# A nanobody against a bacterial nuclease domain

## The target and its site

Our target is a bacterial Phage-Barnase-EndoU-ColicinE5/D-RelE like nuclease 3 domain-containing protein, possibly just one domain of it.

Here is its sequence: MKMIYSIHHIPIRITDERLYHIISNHPELQNMDDEIEKTLTDPDLIQEGDFGELLAIRLYPKTPITENKYLVVVYKETKQDGFIITAYYTSMFSKRRKVIWKR

And here is our starting binder, a 118-residue nanobody: EVQLVESGGGLVQAGGSLRLSCAASGSTLDDSTNRWYRQAPGKQRELVASINFLDIISYVDSVKGRFTISRDNAENTLYLQMNSLKPEDTAVYYCWDSGGSGSLGAYWGQGTQVTVSS

Computed backbone of the complex, before any changes:
Amino acid sequence: MKMIYSIHHIPIRITDERLYHIISNHPELQNMDDEIEKTLTDPDLIQEGDFGELLAIRLYPKTPITENKYLVVVYKETKQDGFIITAYYTSMFSKRRKVIWKR
Amino acid sequence: EVQLVESGGGLVQAGGSLRLSCAASGSTLDDSTNRWYRQAPGKQRELVASINFLDIISYVDSVKGRFTISRDNAENTLYLQMNSLKPEDTAVYYCWDSGGSGSLGAYWGQGTQVTVSS
């Protein structure tokens, strides 16, 4: 189990089982632990989703897929702690979601 | 178990005001994200107002400047102050809580009816 502090200084957990599940659904994230961590700790922006989850988003010029992809880390955060739900690369993210933090 | 109970709905003339309350048990509202949704007859449920765990507040455009979301930590209660009410605000209003850590699920209240007559 790993703990990563969000930009709000709240401990966000990822278990080995959760990471394995994410990679099983998104094989391009194999060996991308550092990018997941960096996106959570140093995002370009954070959006709030329909179920109160947060989406930390950061642009990467180099990825296993193509150049210039966003990594999205989806996580739940409260005042006490949180956990990573999933992560994925995308070329586009929804502009309709509420932005709660931006660089 | 989390329970959310709304109150304060009723019939009011256009231009009037109502204050909705949502009392929570089994969770601490101030730790999480809380929202008000509404559903008019024949329409989909829509977000009205949100206050997140960092106290960041947002509103749907149609209620900005008229509605105010707040919460009282001591009473564990979420509020919606609704001013300058319009017939278009007629709906069942629902309280929503994102829940504590370790849960992906969210919780809903049973709703309170707001009816605005012209």

We number sequentially along each chain, without an antibody scheme. The site spans strands and loops, including the target's Glu48 to Gly52 and Lys76 to Phe83, and faces the nanobody's binding loops, CDR1, CDR2 and CDR3. Every structure and outcome here is a computed prediction, with nothing measured at the bench. A script picks the substitutions, building each candidate on the running best.

## Along CDR2

We begin with I56M, which is a better predicted binder. Isoleucine only grazes the target's Ile100, whereas methionine packs against it, plausibly through its longer, flexible reach. Elsewhere, binder Asp55 gains a salt bridge to target Lys79, while binder Phe53 loses its packing with target Ile10. We carry Met56 forward.

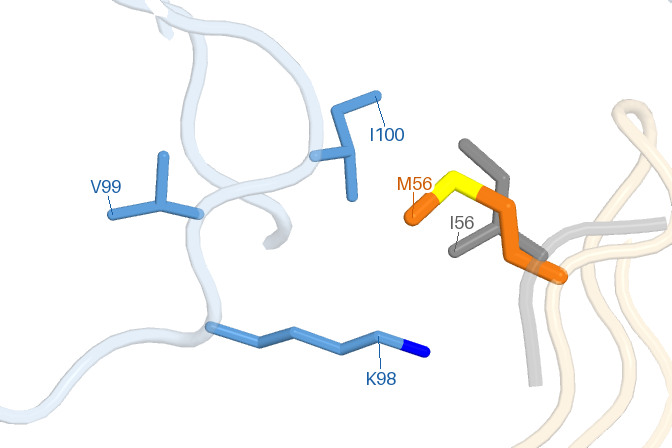
I56M beside target Lys98, Val99 and Ile100, with the old side chain gray, the new one orange and target residues blue. Each close-up shows one of several predicted models, with close polar atoms joined by dashes; only those that persist from model to model count as bonds in the text.

Next comes F53Y, and the calculation strongly disfavors it. The binder's Phe53 rests against the target's Leu54, Glu77 and Thr78. With tyrosine there is no reliable pose, so we can only infer that the added hydroxyl fits badly.

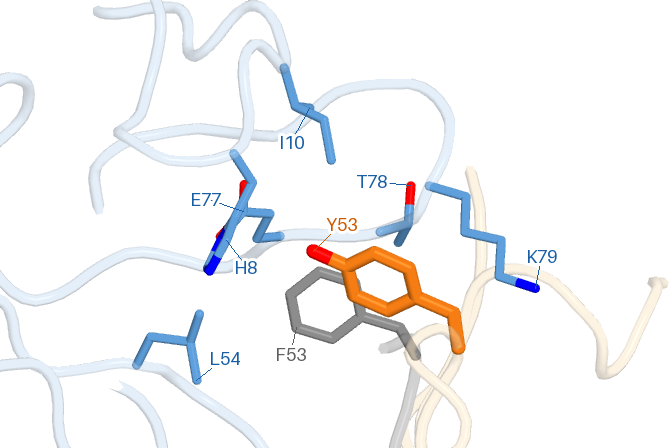
F53Y, overlaid on the earlier pose, near target Leu54, Glu77 and Thr78.

At the same position, F53R is a far poorer predicted binder. Its placement is uncertain, but a flexible, charged side chain probably cannot replace the ring's packing, even with target Glu77 nearby.

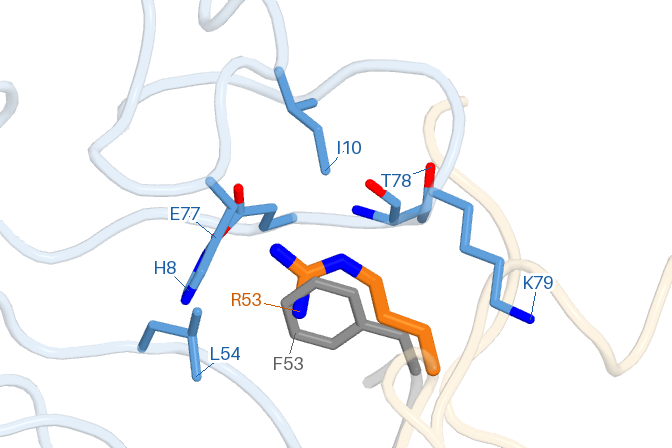
F53R, overlaid on the earlier pose, near target Leu54, Glu77 and Thr78.

D55Y is disfavored by the calculation. We get no dependable geometry, though a neutral tyrosine cannot keep aspartate's salt bridge to target Lys79, which may be the cost.

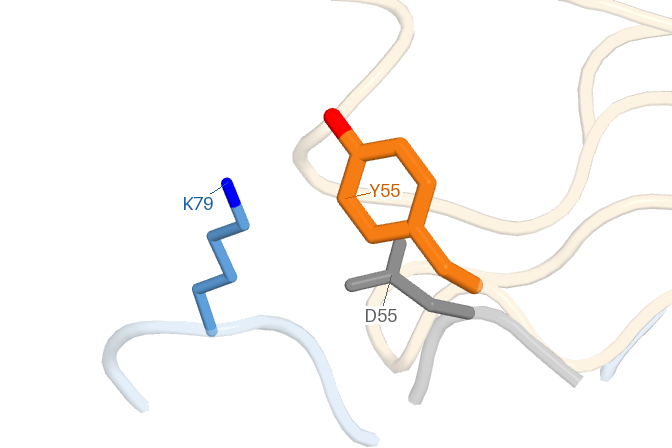
D55Y beside target Lys79.

M56F gives a poorer predicted binder. The rigid ring only brushes target Ile100, and binder Asp55 loses its bridge to target Lys79. Isoleucine behaves much the same way, suggesting that shape matters here more than hydrophobic bulk.

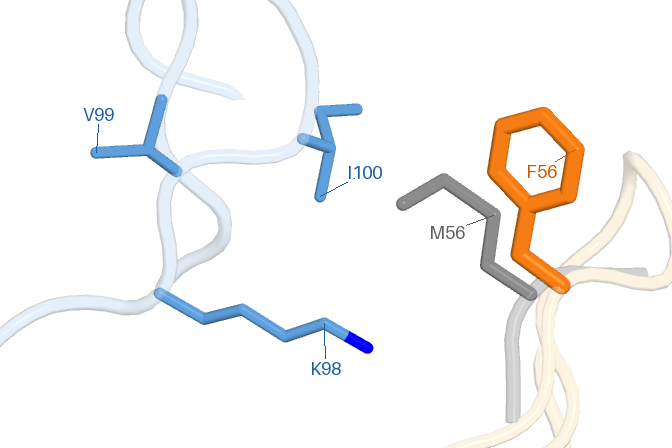
M56F beside target Lys98, Val99 and Ile100.

## CDR3 at the target's Lys76 and Asp81

In CDR3 we try S101H, which is disfavored. Serine hydrogen-bonds to target Asp81 and nestles against it. The histidine candidate cannot be placed reliably, perhaps because its ring needs more room.

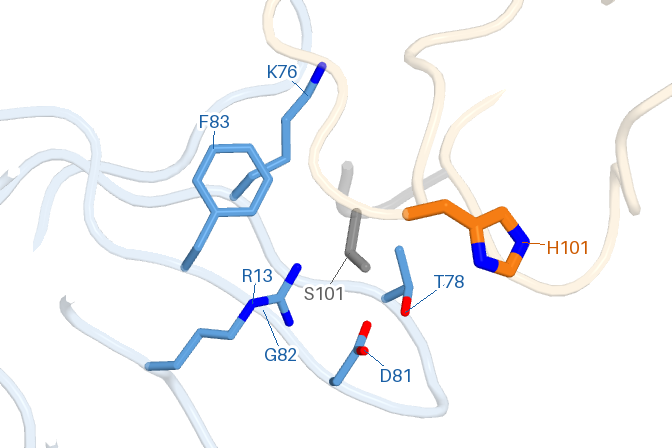
S101H near target Arg13, Asp81 and Phe83.

G99E comes out as a far poorer predicted binder. Glycine lightly touches the target's Lys76 and Thr78, and you might expect glutamate to pair with that lysine, yet no trustworthy pose emerges. The loop may need glycine's small size or backbone freedom.

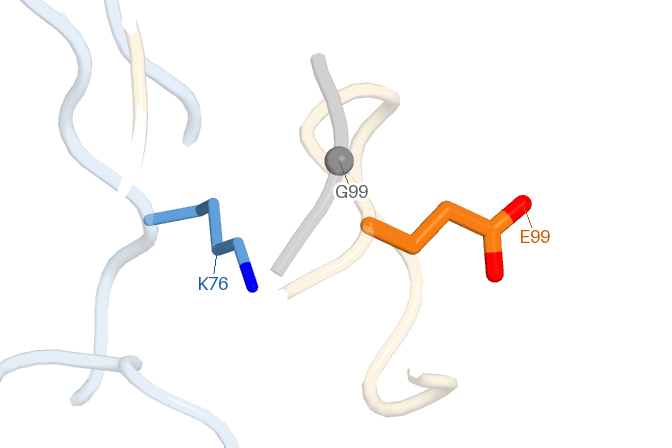
G99E beside target Lys76.

## Across the binding loops

Now take S58F+S101R+S103Y, which the calculation strongly disfavors. In the running best, Ser58 in CDR2 hydrogen-bonds to target Lys98 and Ser101 to target Asp81, while Ser103 has a backbone hydrogen bond with target Lys76. The bulky replacements leave the pose unresolved. Crowding is plausible, but we cannot say where.

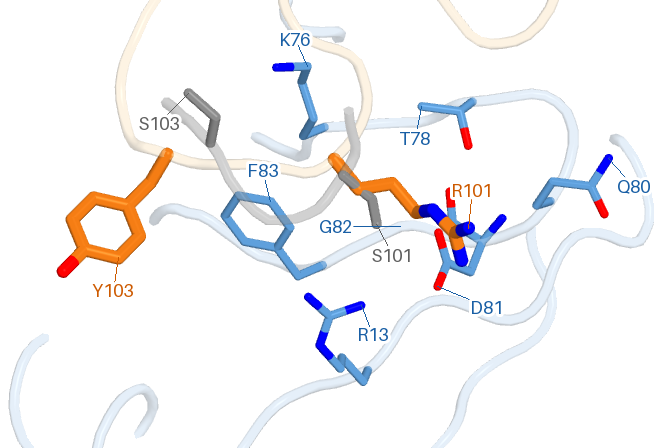
S101R+S103Y, overlaid on the earlier pose, near target Arg13, Lys76 and Asp81.

S50V+F53Y+S58A, all in CDR2, is a poorer predicted binder. It alters a serine that skims target Glu48, adds the hydroxyl to the ring at 53, and removes the hydroxyl facing target Lys98. The setback is smaller than with F53Y alone, and without a dependable structure the contacts cannot tell us why.

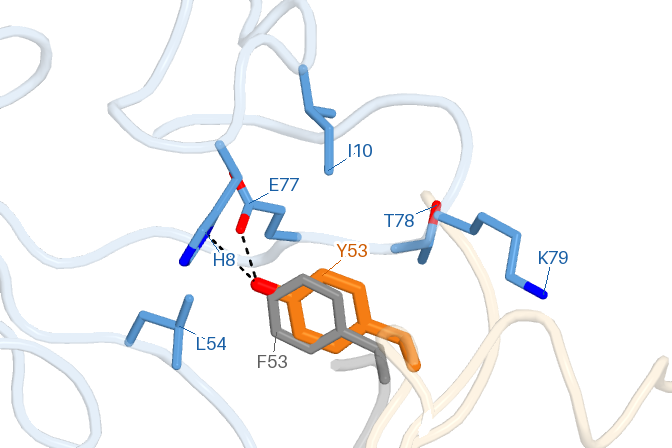
F53Y near target Leu54, Glu77 and Thr78.

With M56I+S58F+S101R, we get a far poorer predicted binder. It gives up the methionine that packs against target Ile100 and again puts large side chains in place of hydrogen-bonding serines. Its pose is uncertain, and any of these changes could contribute.

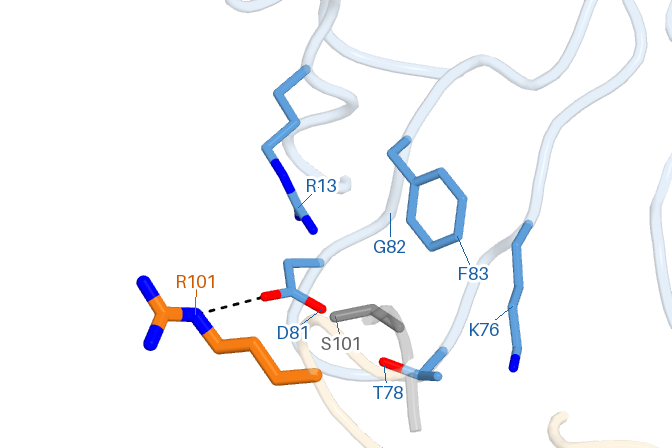
S101R near target Arg13, Asp81 and Phe83.

D30Q+R35N+S98V is heavily disfavored. In CDR1, Asp30 has a salt bridge and a backbone hydrogen bond with target Lys79, while Arg35 pairs with target Glu48 and hydrogen-bonds to the backbone of target Gly49 and Asp50. In CDR3, Ser98 has a backbone hydrogen bond with target Lys76. The candidate finds no convincing placement, possibly through lost charge pairing or valine's branching.

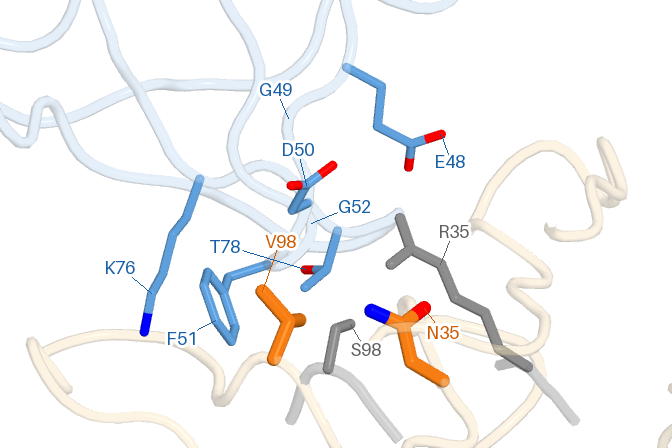
R35N+S98V near target Glu48, Gly49, Asp50 and Lys76.

D30Y is favored by the calculation. Aspartate's salt bridge and backbone hydrogen bond with target Lys79 give way to tyrosine packing against that lysine, and binder Phe53 gains a backbone hydrogen bond to it. Remember that lysine has a long hydrocarbon stem beneath its charge, a surface that may suit an aromatic ring. Tyr30 joins Met56 in the running best.

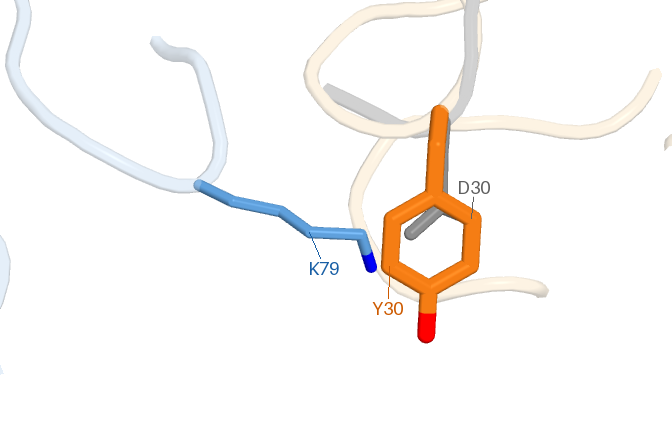
D30Y beside target Lys79.

On this background we revisit F53Y, and it is a far poorer predicted binder. Phenylalanine now has that backbone bond as well as its packing against target Leu54, Glu77 and Thr78. Tyrosine again leaves the pose in doubt, reinforcing the idea that this patch does not accommodate the hydroxyl.

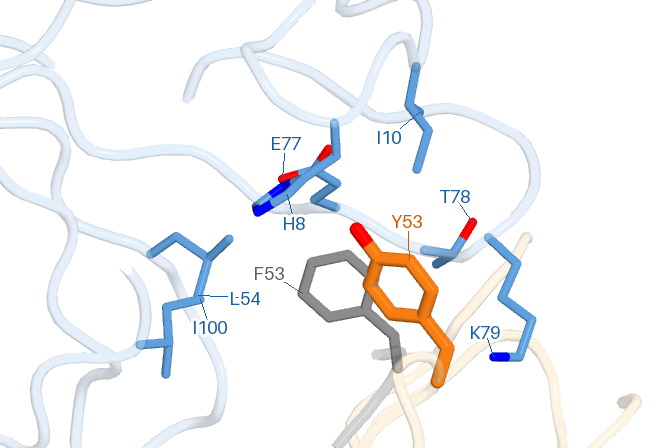
F53Y, overlaid on the earlier pose, near target Leu54, Glu77, Thr78 and Lys79.

## CDR3 and the surface around the target's Phe83

G102T leaves predicted binding about the same. Glycine skims the target's Arg13 and Phe83, and threonine skims only Phe83. Binder Gly100 gains a backbone hydrogen bond to target Lys76 without evident benefit, so the running best stays as it is.

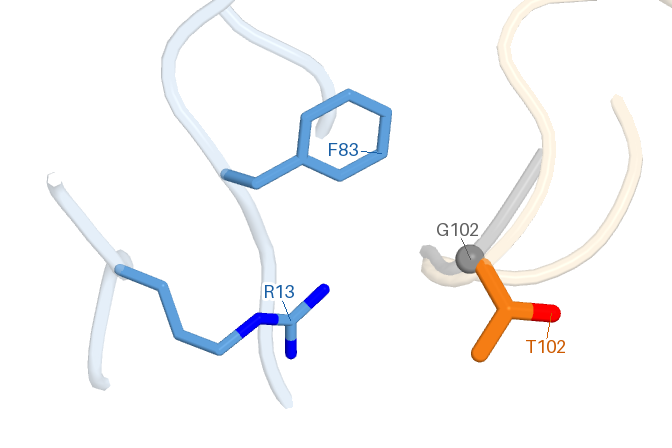
G102T beside target Arg13 and Phe83.

G100N+S101G+G102K is a far better predicted binder. Where Gly100 just grazes target Lys76 and Thr78, Asn100 makes a backbone hydrogen bond with that lysine. Ser101, by now hydrogen-bonded to target Arg13 and Asp81, becomes a glycine that reaches both through backbone bonds, though the packing against Asp81 goes. Lys102 replaces glycine's faint contacts with a salt bridge to target Asp81, despite lying near the like charge of target Arg13. Binder Asp31 also gains packing against target Gln80.

The new charge pair and a more pliable turn may both help, but no candidate separates them. We carry all three substitutions forward.

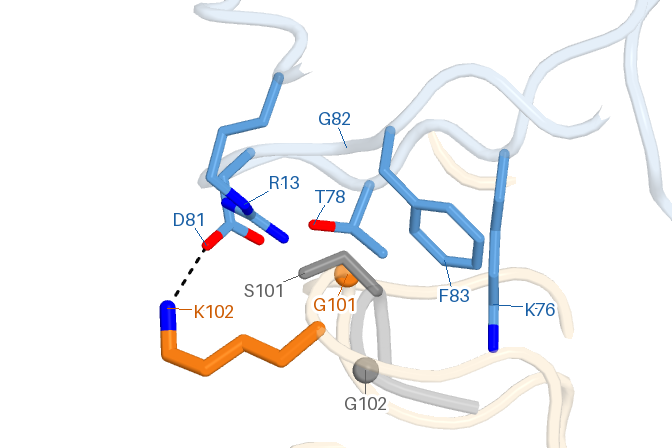
S101G+G102K near target Arg13, Lys76, Asp81 and Phe83.

Next, S98E is strongly disfavored. Serine has a backbone hydrogen bond with target Lys76, whereas the glutamate candidate has no settled pose. As at position 99, a nearby lysine does not guarantee a salt bridge, and there may be too little room.

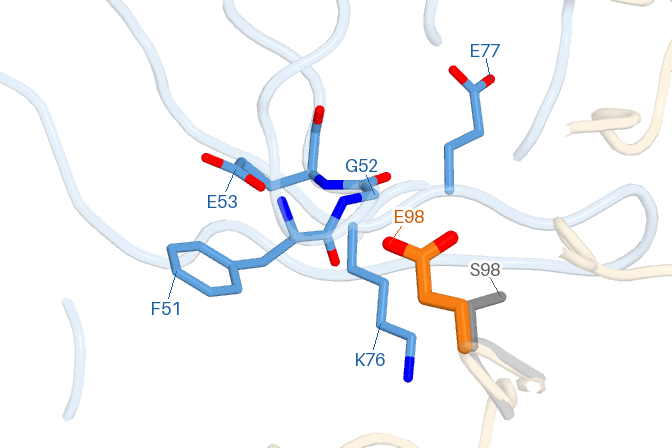
S98E, overlaid on the earlier pose, near target Phe51, Gly52 and Lys76.

S98I+G99R+S103Q makes a far poorer predicted binder. The original small residues all lie by target Lys76, the serines making backbone hydrogen bonds with it. Lacking a reliable structure, we can only suspect crowding, or repulsion between the new arginine and that lysine.

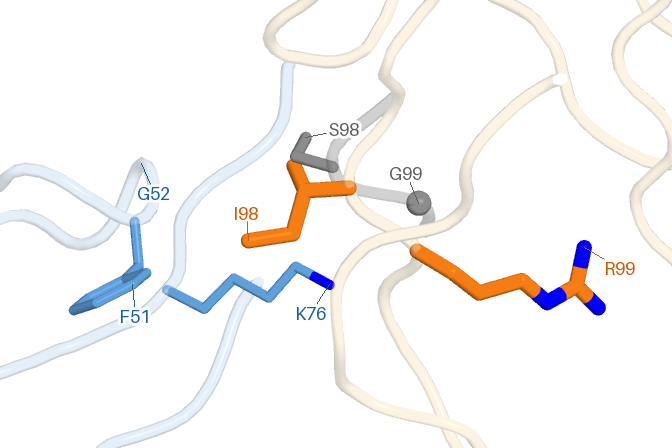
S98I+G99R, overlaid on the earlier pose, near target Phe51, Gly52 and Lys76.

Then comes L104P, which the calculation heavily disfavors. Leucine lies against the target's Phe83 and Ile85. Proline keeps Phe83 but loses Ile85. It gains a backbone hydrogen bond with target Lys76, and binder Lys102 no longer sits close to target Arg13. Lost hydrophobic coverage, or proline's constrained backbone, seems to outweigh both.

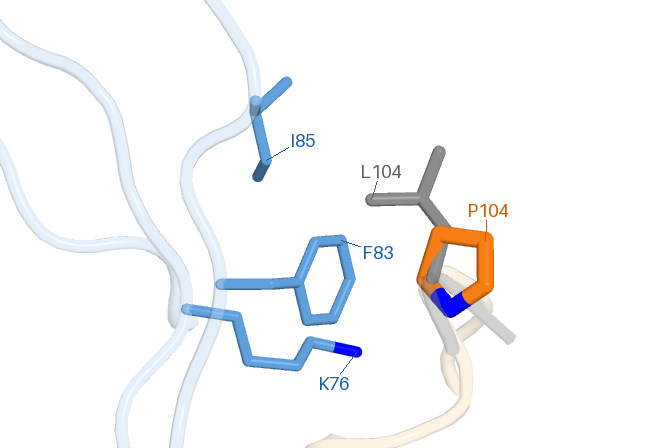
L104P beside target Lys76, Phe83 and Ile85.

## CDR1 and CDR2 around the target's Lys79

Y30F+F53S+L54A is a far poorer predicted binder. It trims the hydroxyl from the ring against target Lys79, removes the ring against target Leu54, Glu77 and Thr78, and shortens the binder's own Leu54, which rests on target His8. The complex cannot be modelled with confidence. Lost packing is a likely cause, though we cannot apportion it.

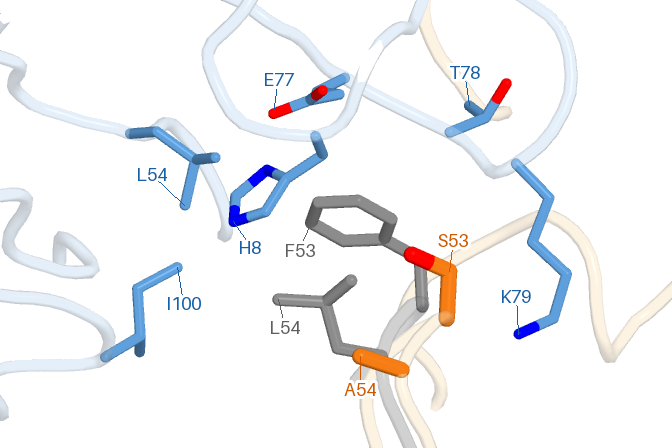
F53S+L54A, overlaid on the earlier pose, near target His8, Leu54, Glu77 and Thr78.

## The whole interface

The overall best carries D30Y+I56M+G100N+S101G+G102K. It is a far better predicted binder than the start, and its interface is modelled with moderate confidence.

Here is its sequence: EVQLVESGGGLVQAGGSLRLSCAASGSTLYDSTNRWYRQAPGKQRELVASINFLDMISYVDSVKGRFTISRDNAENTLYLQMNSLKPEDTAVYYCWDSGNGKSLGAYWGQGTQVTVSS

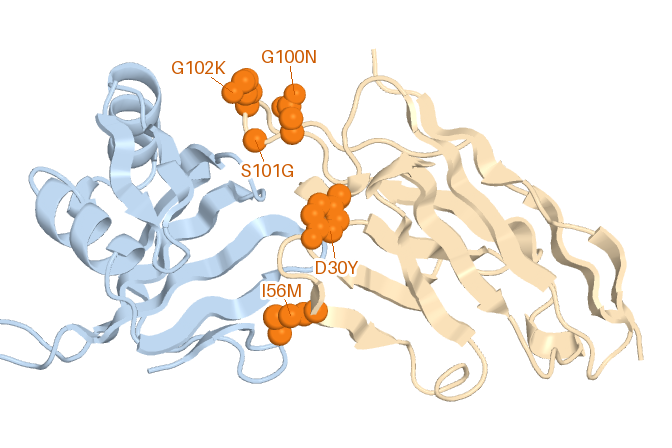
The whole final complex, with the target pale blue, the binder pale orange and side chains that differ from the start as orange spheres.

So what does this target want? In CDR1 and CDR2, the predictions favor tyrosine at binder position 30 and aspartate at 55, which meet target Lys79 through packing and charge respectively. They favor phenylalanine at 53 against target Leu54, Glu77 and Thr78, and a flexible methionine at 56 against target Ile100. The best design also keeps Arg35 at target Glu48, Leu54 at target His8 and Trp96 at target Phe51, though none is tested alone.

In CDR3, the predictions favor small residues at 98, 99 and 101, and perhaps 103, with backbone hydrogen bonds tying the loop to target Lys76. They favor Asn100, Gly101 and Lys102 as a set, with the lysine facing target Asp81, and leucine at 104 covering target Phe83 and Ile85. They disfavor tyrosine or arginine at 53, the aromatic replacements tried at 55, 56 and 101, glutamate at 98 or 99, and proline at 104.